Engineer: Which surface does this 93-residue minibinder cover on its target, a VOC domain-containing protein from Actinomycetota?

Target: MKTVAEIALFTDDVAAATSFYAGLLGGTPVAEWPGGAIFAAGASKLLVHERAAAAEDGPPNEDHFAFSVADLDASCDELRAHGLSFLVEPSAFPWGRSAYLRDPDGRLVELSEESA

Starting binder: GEEEVEELIEELKEALEDLLEEEGINNPYDEDEPLRFWEDEDGNDNFKITDTELFDKMMDIIKEGLSKVYPNEELIRHFKHKLLYLMIQELLR

Backbone model:
């Protein structure tokens, strides 16, 4: 089973987006910095972030999503069997084992392994 | 592998602690500090950074560390916020 772990939205007006989601989610961000905020939405996180200024070499789509999986290797094997290829194969990261793909619109998609 | 990840975290923690000391941030639980931590009612660690110069310095440290282990600049742009969040939690320990 795959669950949404994180949604990242990029915006031209961080203050307005932060205010909107604080109202919608009924709470203040769990993290804030100049140009960004993270909200808790149950076990998921919503990141709101300013777009890269003068993003000359940025990805085609800055929005990204992370999905949590119980068995990363098995999940990746299933996706390979369906013809999907990985930008980053399953690897260790400071936040745990993860793999990365691009969706058809160029968004970064993360599969992260649940902690045991 | 996992050893490289652990070493990265330790190096970043030391560099960030040194930065906070240099900036005179002695009690990040004080709401007047440019970096403030707290634990909410659900037990989640929260933080707020209000000083842009401090934020830029912290992100420079994080990006430099990431680039030593993950040299793809495009991925660093996406990873830095996730690592910032994680490193703030490490500083609270």
């Amino acid at each position: 089973m795959k669950t949404v772990a994180e949604i990242a939205l990029f915006t031209d007006d961080v203050a307005a987006a932060t205010s909107f989601y604080a109202g919608l989610l009924g709470g203040t961000p769990v993290a804030e910095w100049p140009g960004g905020a993270i909200f808790a939405a149950g076990a998921s996180k919503l990141l709101v972030h300013e777009r890269a200024a003068a993003a000359e070499d940025g990805p085609p789509n800055e929005d990204h999503f992370a999905f949590s999986v119980a068995d990363l290797d098995a999940s990746c094997d299933e996706l390979r069997a369906h013809g999907l290829s990985f930008l980053v194969e399953p690897s260790a990261f400071p936040w745990g084992r993860s793999a990365y793909l691009r969706d058809p619109d160029g968004r970064l998609v993360e599969l992260s392994e649940e902690s045991a | 592998g996992e050893e490289e990840v652990e070493e990265l975290i330790e190096e970043l923690k030391e560099a960030l602690e040194d930065l906070l000391e240099e900036e005179g941030i002695n009690n990040p639980y004080d709401e007047d500090e440019p970096l403030r931590f707290w634990e909410d009612e659900d037990g989640n660690d929260n933080f707020k950074i209000t000083d842009t110069e401090l934020f830029d310095k912290m992100m420079d440290i994080i990006k430099e560390g990431l680039s030593k282990v993950y040299p793809n600049e495009e991925l660093i742009r996406h990873f830095k916020h996730k690592l910032l969040y994680l490193m703030i939690q490490e500083l609270l320990r």

Analyst: It covers several strands and the loop around the target's Pro94. The binder's second strand pairs with the target's Val30 and Glu32, while its third helix lies across aromatic and charged side chains. All structures and outcomes here are computed, not measured.

Engineer: Taking the starting binder as the baseline, would proline in place of Asp45 and valine in place of Leu86 loosen its grip?

Analyst: No, the predicted grip stays about the same. Asp45 only grazes the target, so there is little to lose, and valine keeps leucine's contacts with the target's Pro94 and Trp95.

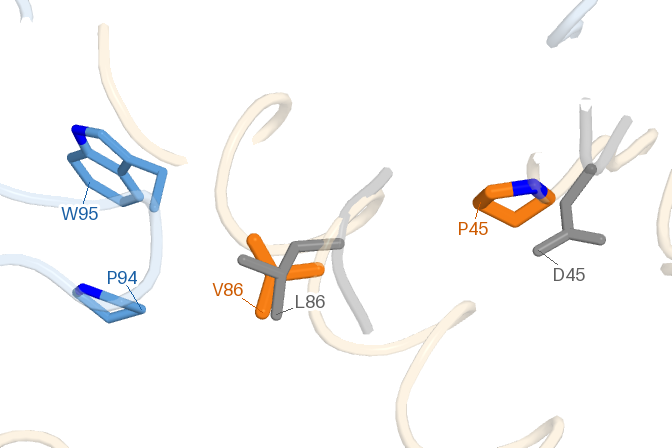
Valine in place of Leu86 and proline in place of Asp45, with target Pro94 and Trp95; old side chains are gray, new ones orange and target residues blue. In every panel, a dashed line is a polar contact in that particular model; the text goes by what most predictions agree on, which may be fewer bonds.

Engineer: Do isoleucine in place of Val5 and leucine in place of Phe79 improve or worsen binding?

Analyst: Neither; the prediction is neutral. Isoleucine covers the same target loop as valine. Leu79 loses the target's Phe93 but keeps Trp95 and Tyr100, and new packing from the binder's Leu75 and Leu83 may compensate.

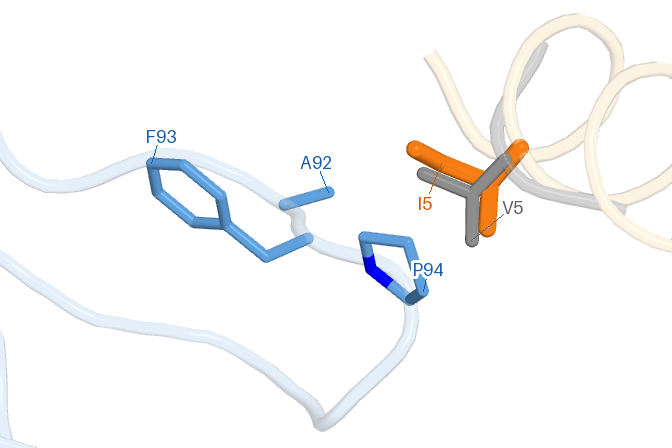
Isoleucine in place of Val5, with target Ala92, Phe93 and Pro94.

Engineer: What would you expect from arginine in place of Phe47 with leucine in place of Phe79?

Analyst: Much weaker predicted binding, with no reliable placement on the target. Phe47 pairs backbones with the target strand and rests against its Ala31 and Trp33. Since Leu79 is tolerated in the previous variant, I suspect the charge on this nonpolar patch.

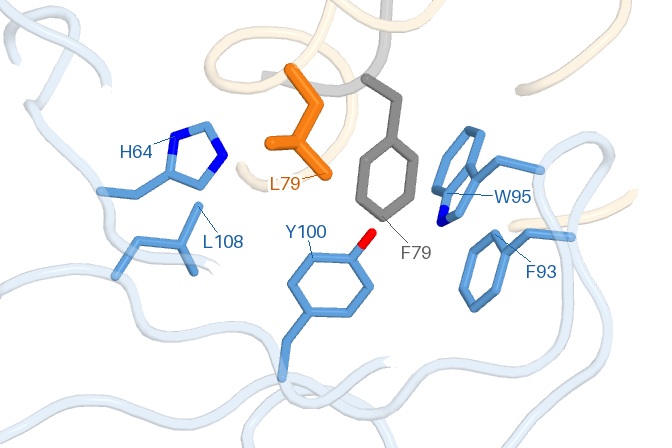
Leucine in place of Phe79, with target Phe93, Trp95 and Tyr100.

Engineer: Suppose the binder has leucine in place of Asp45 and alanine in place of Leu75. What happens?

Analyst: Binding is predicted to weaken sharply. The binder shifts, and its Val5 leaves the target's Ala92, Phe93 and Pro94. Leu75 only brushes the target's Leu87, Val88 and Leu108, but its bulk may help seat the third helix.

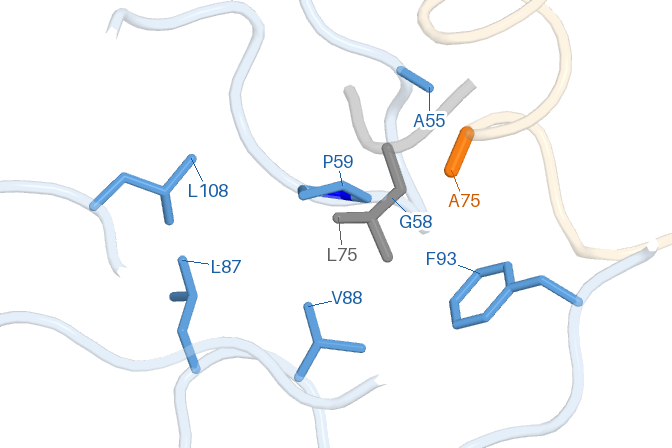
Alanine in place of Leu75, with target Leu87, Val88, Phe93 and Leu108.

Engineer: Is a variant with asparagine in place of both Ile49 and Glu74 stronger or weaker than the baseline?

Analyst: Far weaker in the prediction, with no convincing complex. Ile49 lies against the target's Trp33 and Pro34, and Glu74 forms a salt bridge with its Arg102. Asparagine offers neither a greasy surface nor a charge, so either loss could matter.

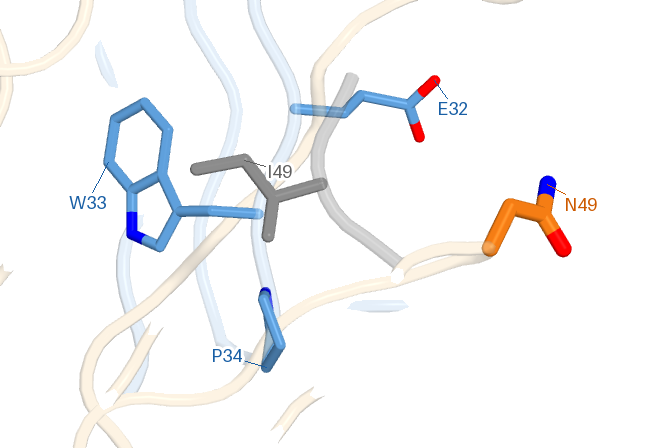
Asparagine in place of Ile49, overlaid on the baseline pose, with target Glu32, Trp33 and Pro34.

Engineer: Do arginine in place of Asn46 and isoleucine in place of His81 improve the fit?

Analyst: Yes, predicted binding improves, and this becomes the baseline. Arg46 keeps asparagine's contact with the target's Val30 and reaches further, hydrogen bonding to Thr28 and the Pro29 backbone. Ile81 gives up a hydrogen bond to the target's His49 but still packs against it and Trp33, a site that may suit a nonpolar group. Either edit could be responsible.

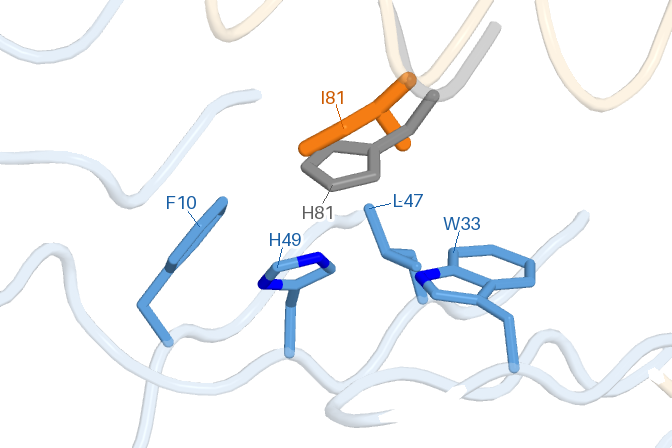
Isoleucine in place of His81, with target Phe10, Trp33, Leu47 and His49.

Engineer: Would alanine in place of Phe55 and arginine in place of Lys82 loosen the grip?

Analyst: Yes, in the model it loosens. Alanine still touches the target's Pro34 but no longer reaches Trp33. Lysine bridges the target's Glu6 and Glu110, whereas arginine, despite the same charge, holds only Glu110.

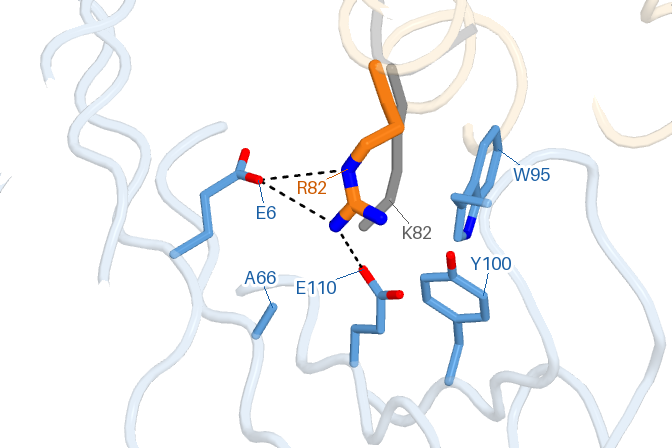
Arginine in place of Lys82, with target Glu6, Trp95 and Glu110.

Engineer: Does phenylalanine in place of both Asp51 and Leu86 help or hurt?

Analyst: It hurts predicted binding badly, leaving no dependable pose. Asp51, in a loop, scarcely meets the target. Leu86 sits against the target's Pro94 and Trp95, where valine is tolerated but a ring may be too bulky. The loop edit could also contribute.

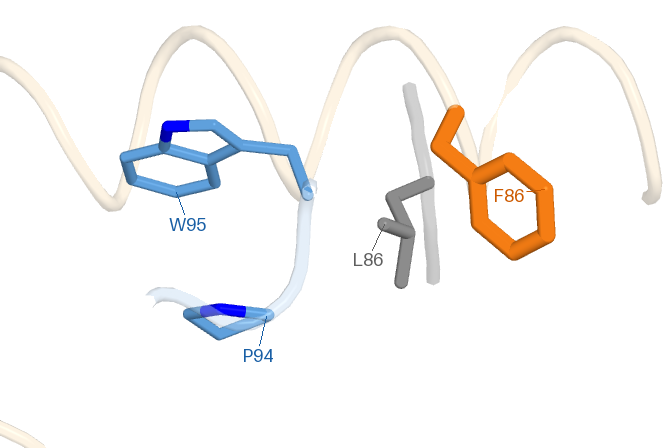
Phenylalanine in place of Leu86, overlaid on the baseline pose, with target Pro94 and Trp95.

Engineer: What would you expect from threonine in place of Ile9 and serine in place of Phe47?

Analyst: A large predicted loss, without a trustworthy pose. Ile9 touches the target's Pro94, and Phe47 covers its Ala31 and Trp33. Smaller, polar replacements probably strip nonpolar cover from both patches.

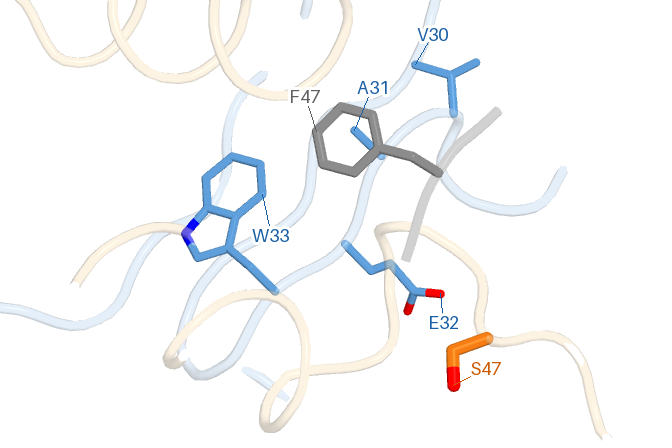
Serine in place of Phe47, overlaid on the baseline pose, with target Val30 through Trp33.

Engineer: Suppose tyrosine goes in place of both Phe55 and Phe79?

Analyst: Predicted binding changes little. Both rings keep their packing partners. Tyr55 adds a hydrogen bond to the target's Trp33, and the binder's His78 gains one to the target's Tyr100, but extra hydrogen bonds may merely replace ones with water.

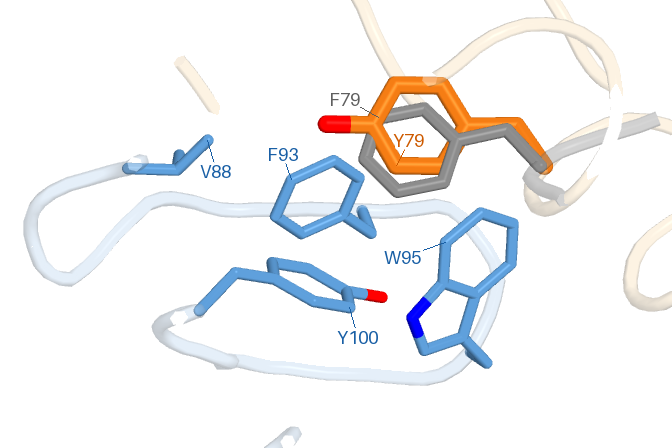
Tyrosine in place of Phe79, with target Val88, Phe93, Trp95 and Tyr100.

Engineer: Is the variant with histidine in place of both Phe47 and Leu84 stronger or weaker?

Analyst: Much weaker, as modelled. His47 preserves the backbone pairing but loses the target's Trp33, which His84 still touches. The binder's Arg77 also loses its salt bridge to the target's Glu62. Strand pairing alone seems insufficient, and polar rings may suit this tryptophan poorly.

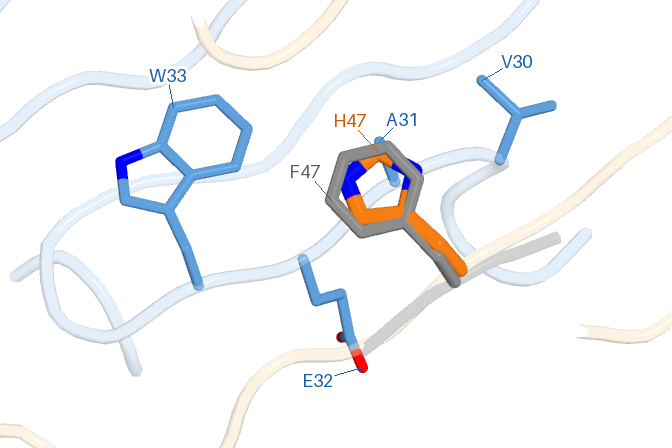
Histidine in place of Phe47, with target Val30 through Trp33.

Engineer: Do tyrosine in place of Phe47 and leucine in place of Phe79 improve complementarity?

Analyst: No, predicted binding worsens. Tyr47 keeps phenylalanine's contacts, while Leu79 loses the target's Phe93 and the binder's Leu75 leaves the target's Leu87 and Leu108. Leu79 is tolerated in an earlier variant, so the added hydroxyl may be a burden, though the contacts don't show why.

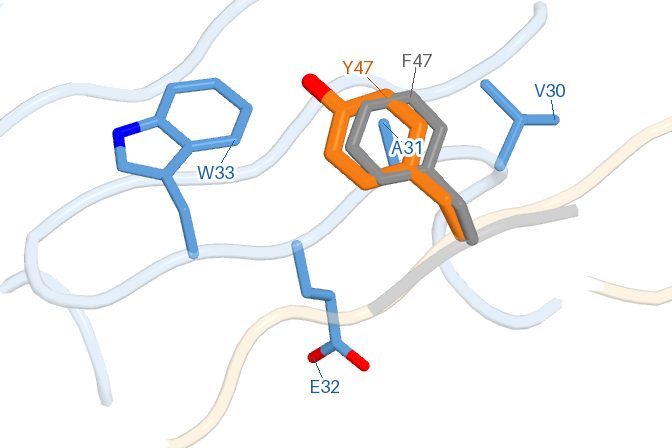
Tyrosine in place of Phe47, with target Val30 through Trp33.

Engineer: Would methionine in place of Phe55 and isoleucine in place of Glu74 cost any grip?

Analyst: Yes, the predicted grip loosens. Methionine still meets the target's Trp33 and Pro34, although the binder's Leu84 loses that tryptophan. Ile74 makes no lasting contact, forfeiting the salt bridge to the target's Arg102, which plausibly contributes.

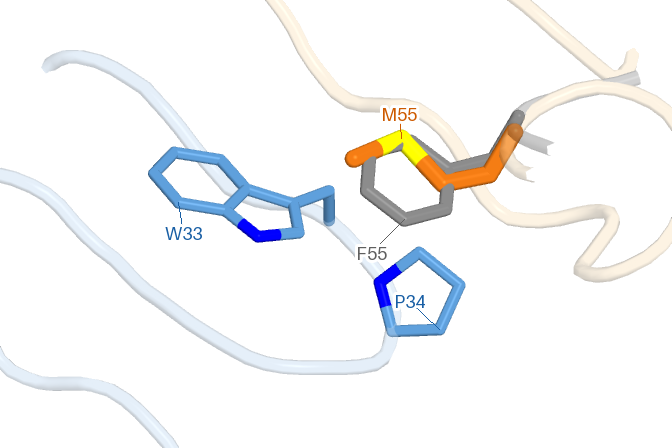
Methionine in place of Phe55, with target Trp33 and Pro34.

Engineer: Do alanine in place of Leu83 and methionine in place of Ile88 improve or worsen binding?

Analyst: They improve predicted binding and join Arg46 and Ile81 in the baseline. Leu83 packs against the target's Pro94 and Trp95, whereas alanine just skims Trp95. Position 88 has no steady target contact with either side chain. The contacts don't explain the gain; relief of crowding is only a guess.

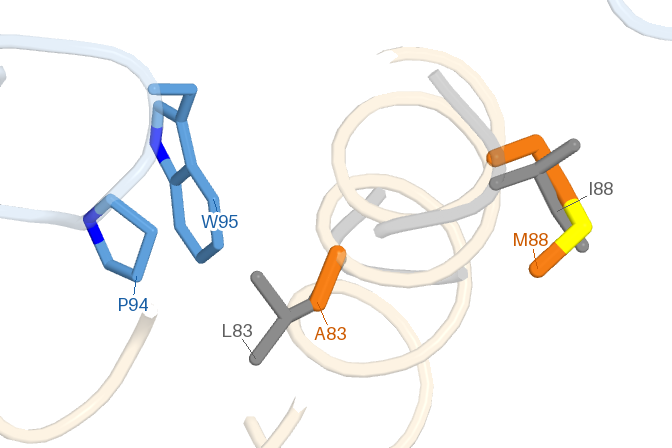
Alanine in place of Leu83 and methionine in place of Ile88, with target Pro94 and Trp95.

Engineer: What would you expect from threonine in place of Val5 and methionine in place of Leu66?

Analyst: Little predicted change. Threonine, shaped like valine, keeps the same loop contacts. Met66 packs against the target's Pro94 and Trp95, where leucine hardly reaches, but the binder's Ile81 loses the target's Trp33, perhaps offsetting that.

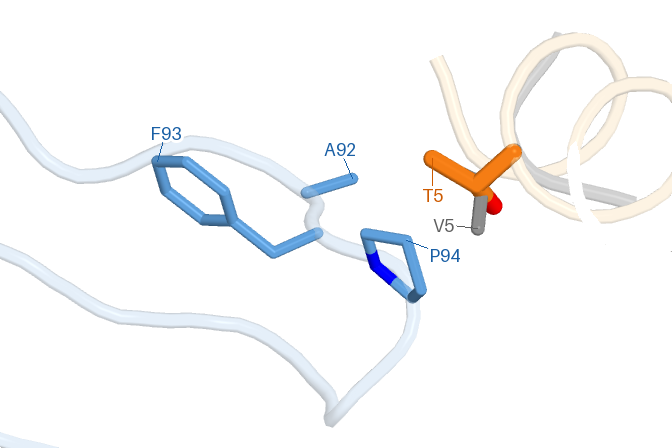
Threonine in place of Val5, with target Ala92, Phe93 and Pro94.

Engineer: Suppose the binder has valine in place of Ile76 and leucine in place of His78?

Analyst: Binding is predicted to weaken. Position 76 stays off the target. His78 hydrogen bonds to the target's His64 and packs against Tyr100 and Leu108; leucine keeps only Leu108. The binder's Arg77 also loses its hold on the target's Glu50, Ala52 and Glu62, suggesting a disrupted polar network.

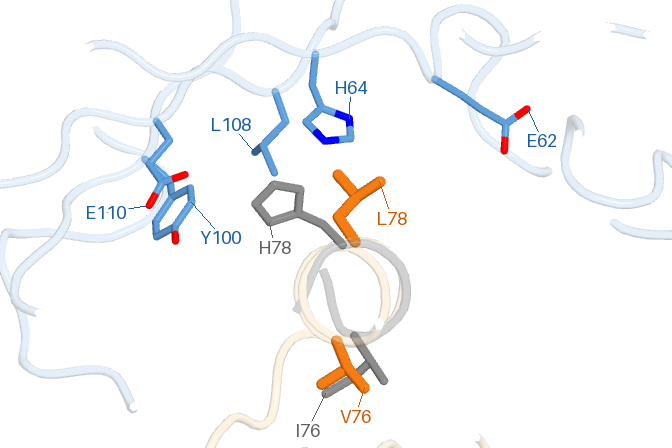
Leucine in place of His78 and valine in place of Ile76, with target Glu62, His64, Tyr100 and Leu108.

Engineer: Which design comes out best overall?

Analyst: The one carrying Arg46, Ile81, Ala83 and Met88, which is predicted to bind better than the start.

Final binder: GEEEVEELIEELKEALEDLLEEEGINNPYDEDEPLRFWEDEDGNDRFKITDTELFDKMMDIIKEGLSKVYPNEELIRHFKIKALYLMMQELLR

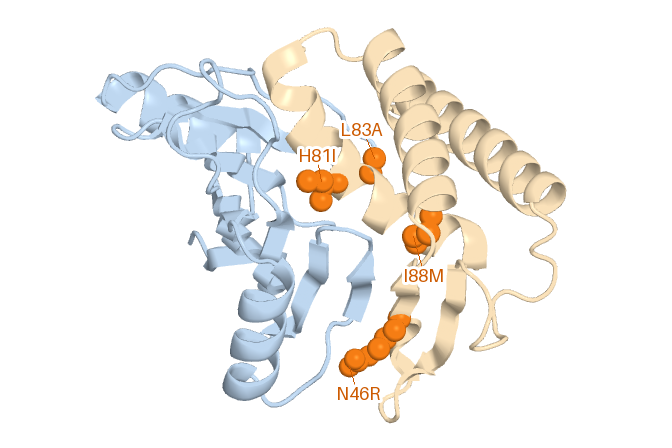
The whole final complex, with the target pale blue, the binder pale orange and the changed side chains as orange spheres.

Engineer: So what does this target want from a binder?

Analyst: The predictions favor a strand paired with the target's Val30 and Glu32, with nonpolar side chains around its Trp33: the binder's Phe47, Ile49, Phe55, Ile81 and Leu84. Arg46 adds hydrogen bonds alongside. Against the target's Phe93 to Trp95 loop, they favor an aromatic or leucine at binder position 79 and modest side chains at 5, 83 and 86, with Leu75 nearby.

They also favor matched polar partners: binder Glu74 with target Arg102, binder Arg77 with target Glu62, binder His78 with target His64, and binder Lys82 with target Glu6 and Glu110.

They argue against breaking those pairs, replacing the binder's Phe47, making its position 49 polar, shrinking 75 or putting a ring at 86. Because the edits come in pairs, each single-position preference remains an inference.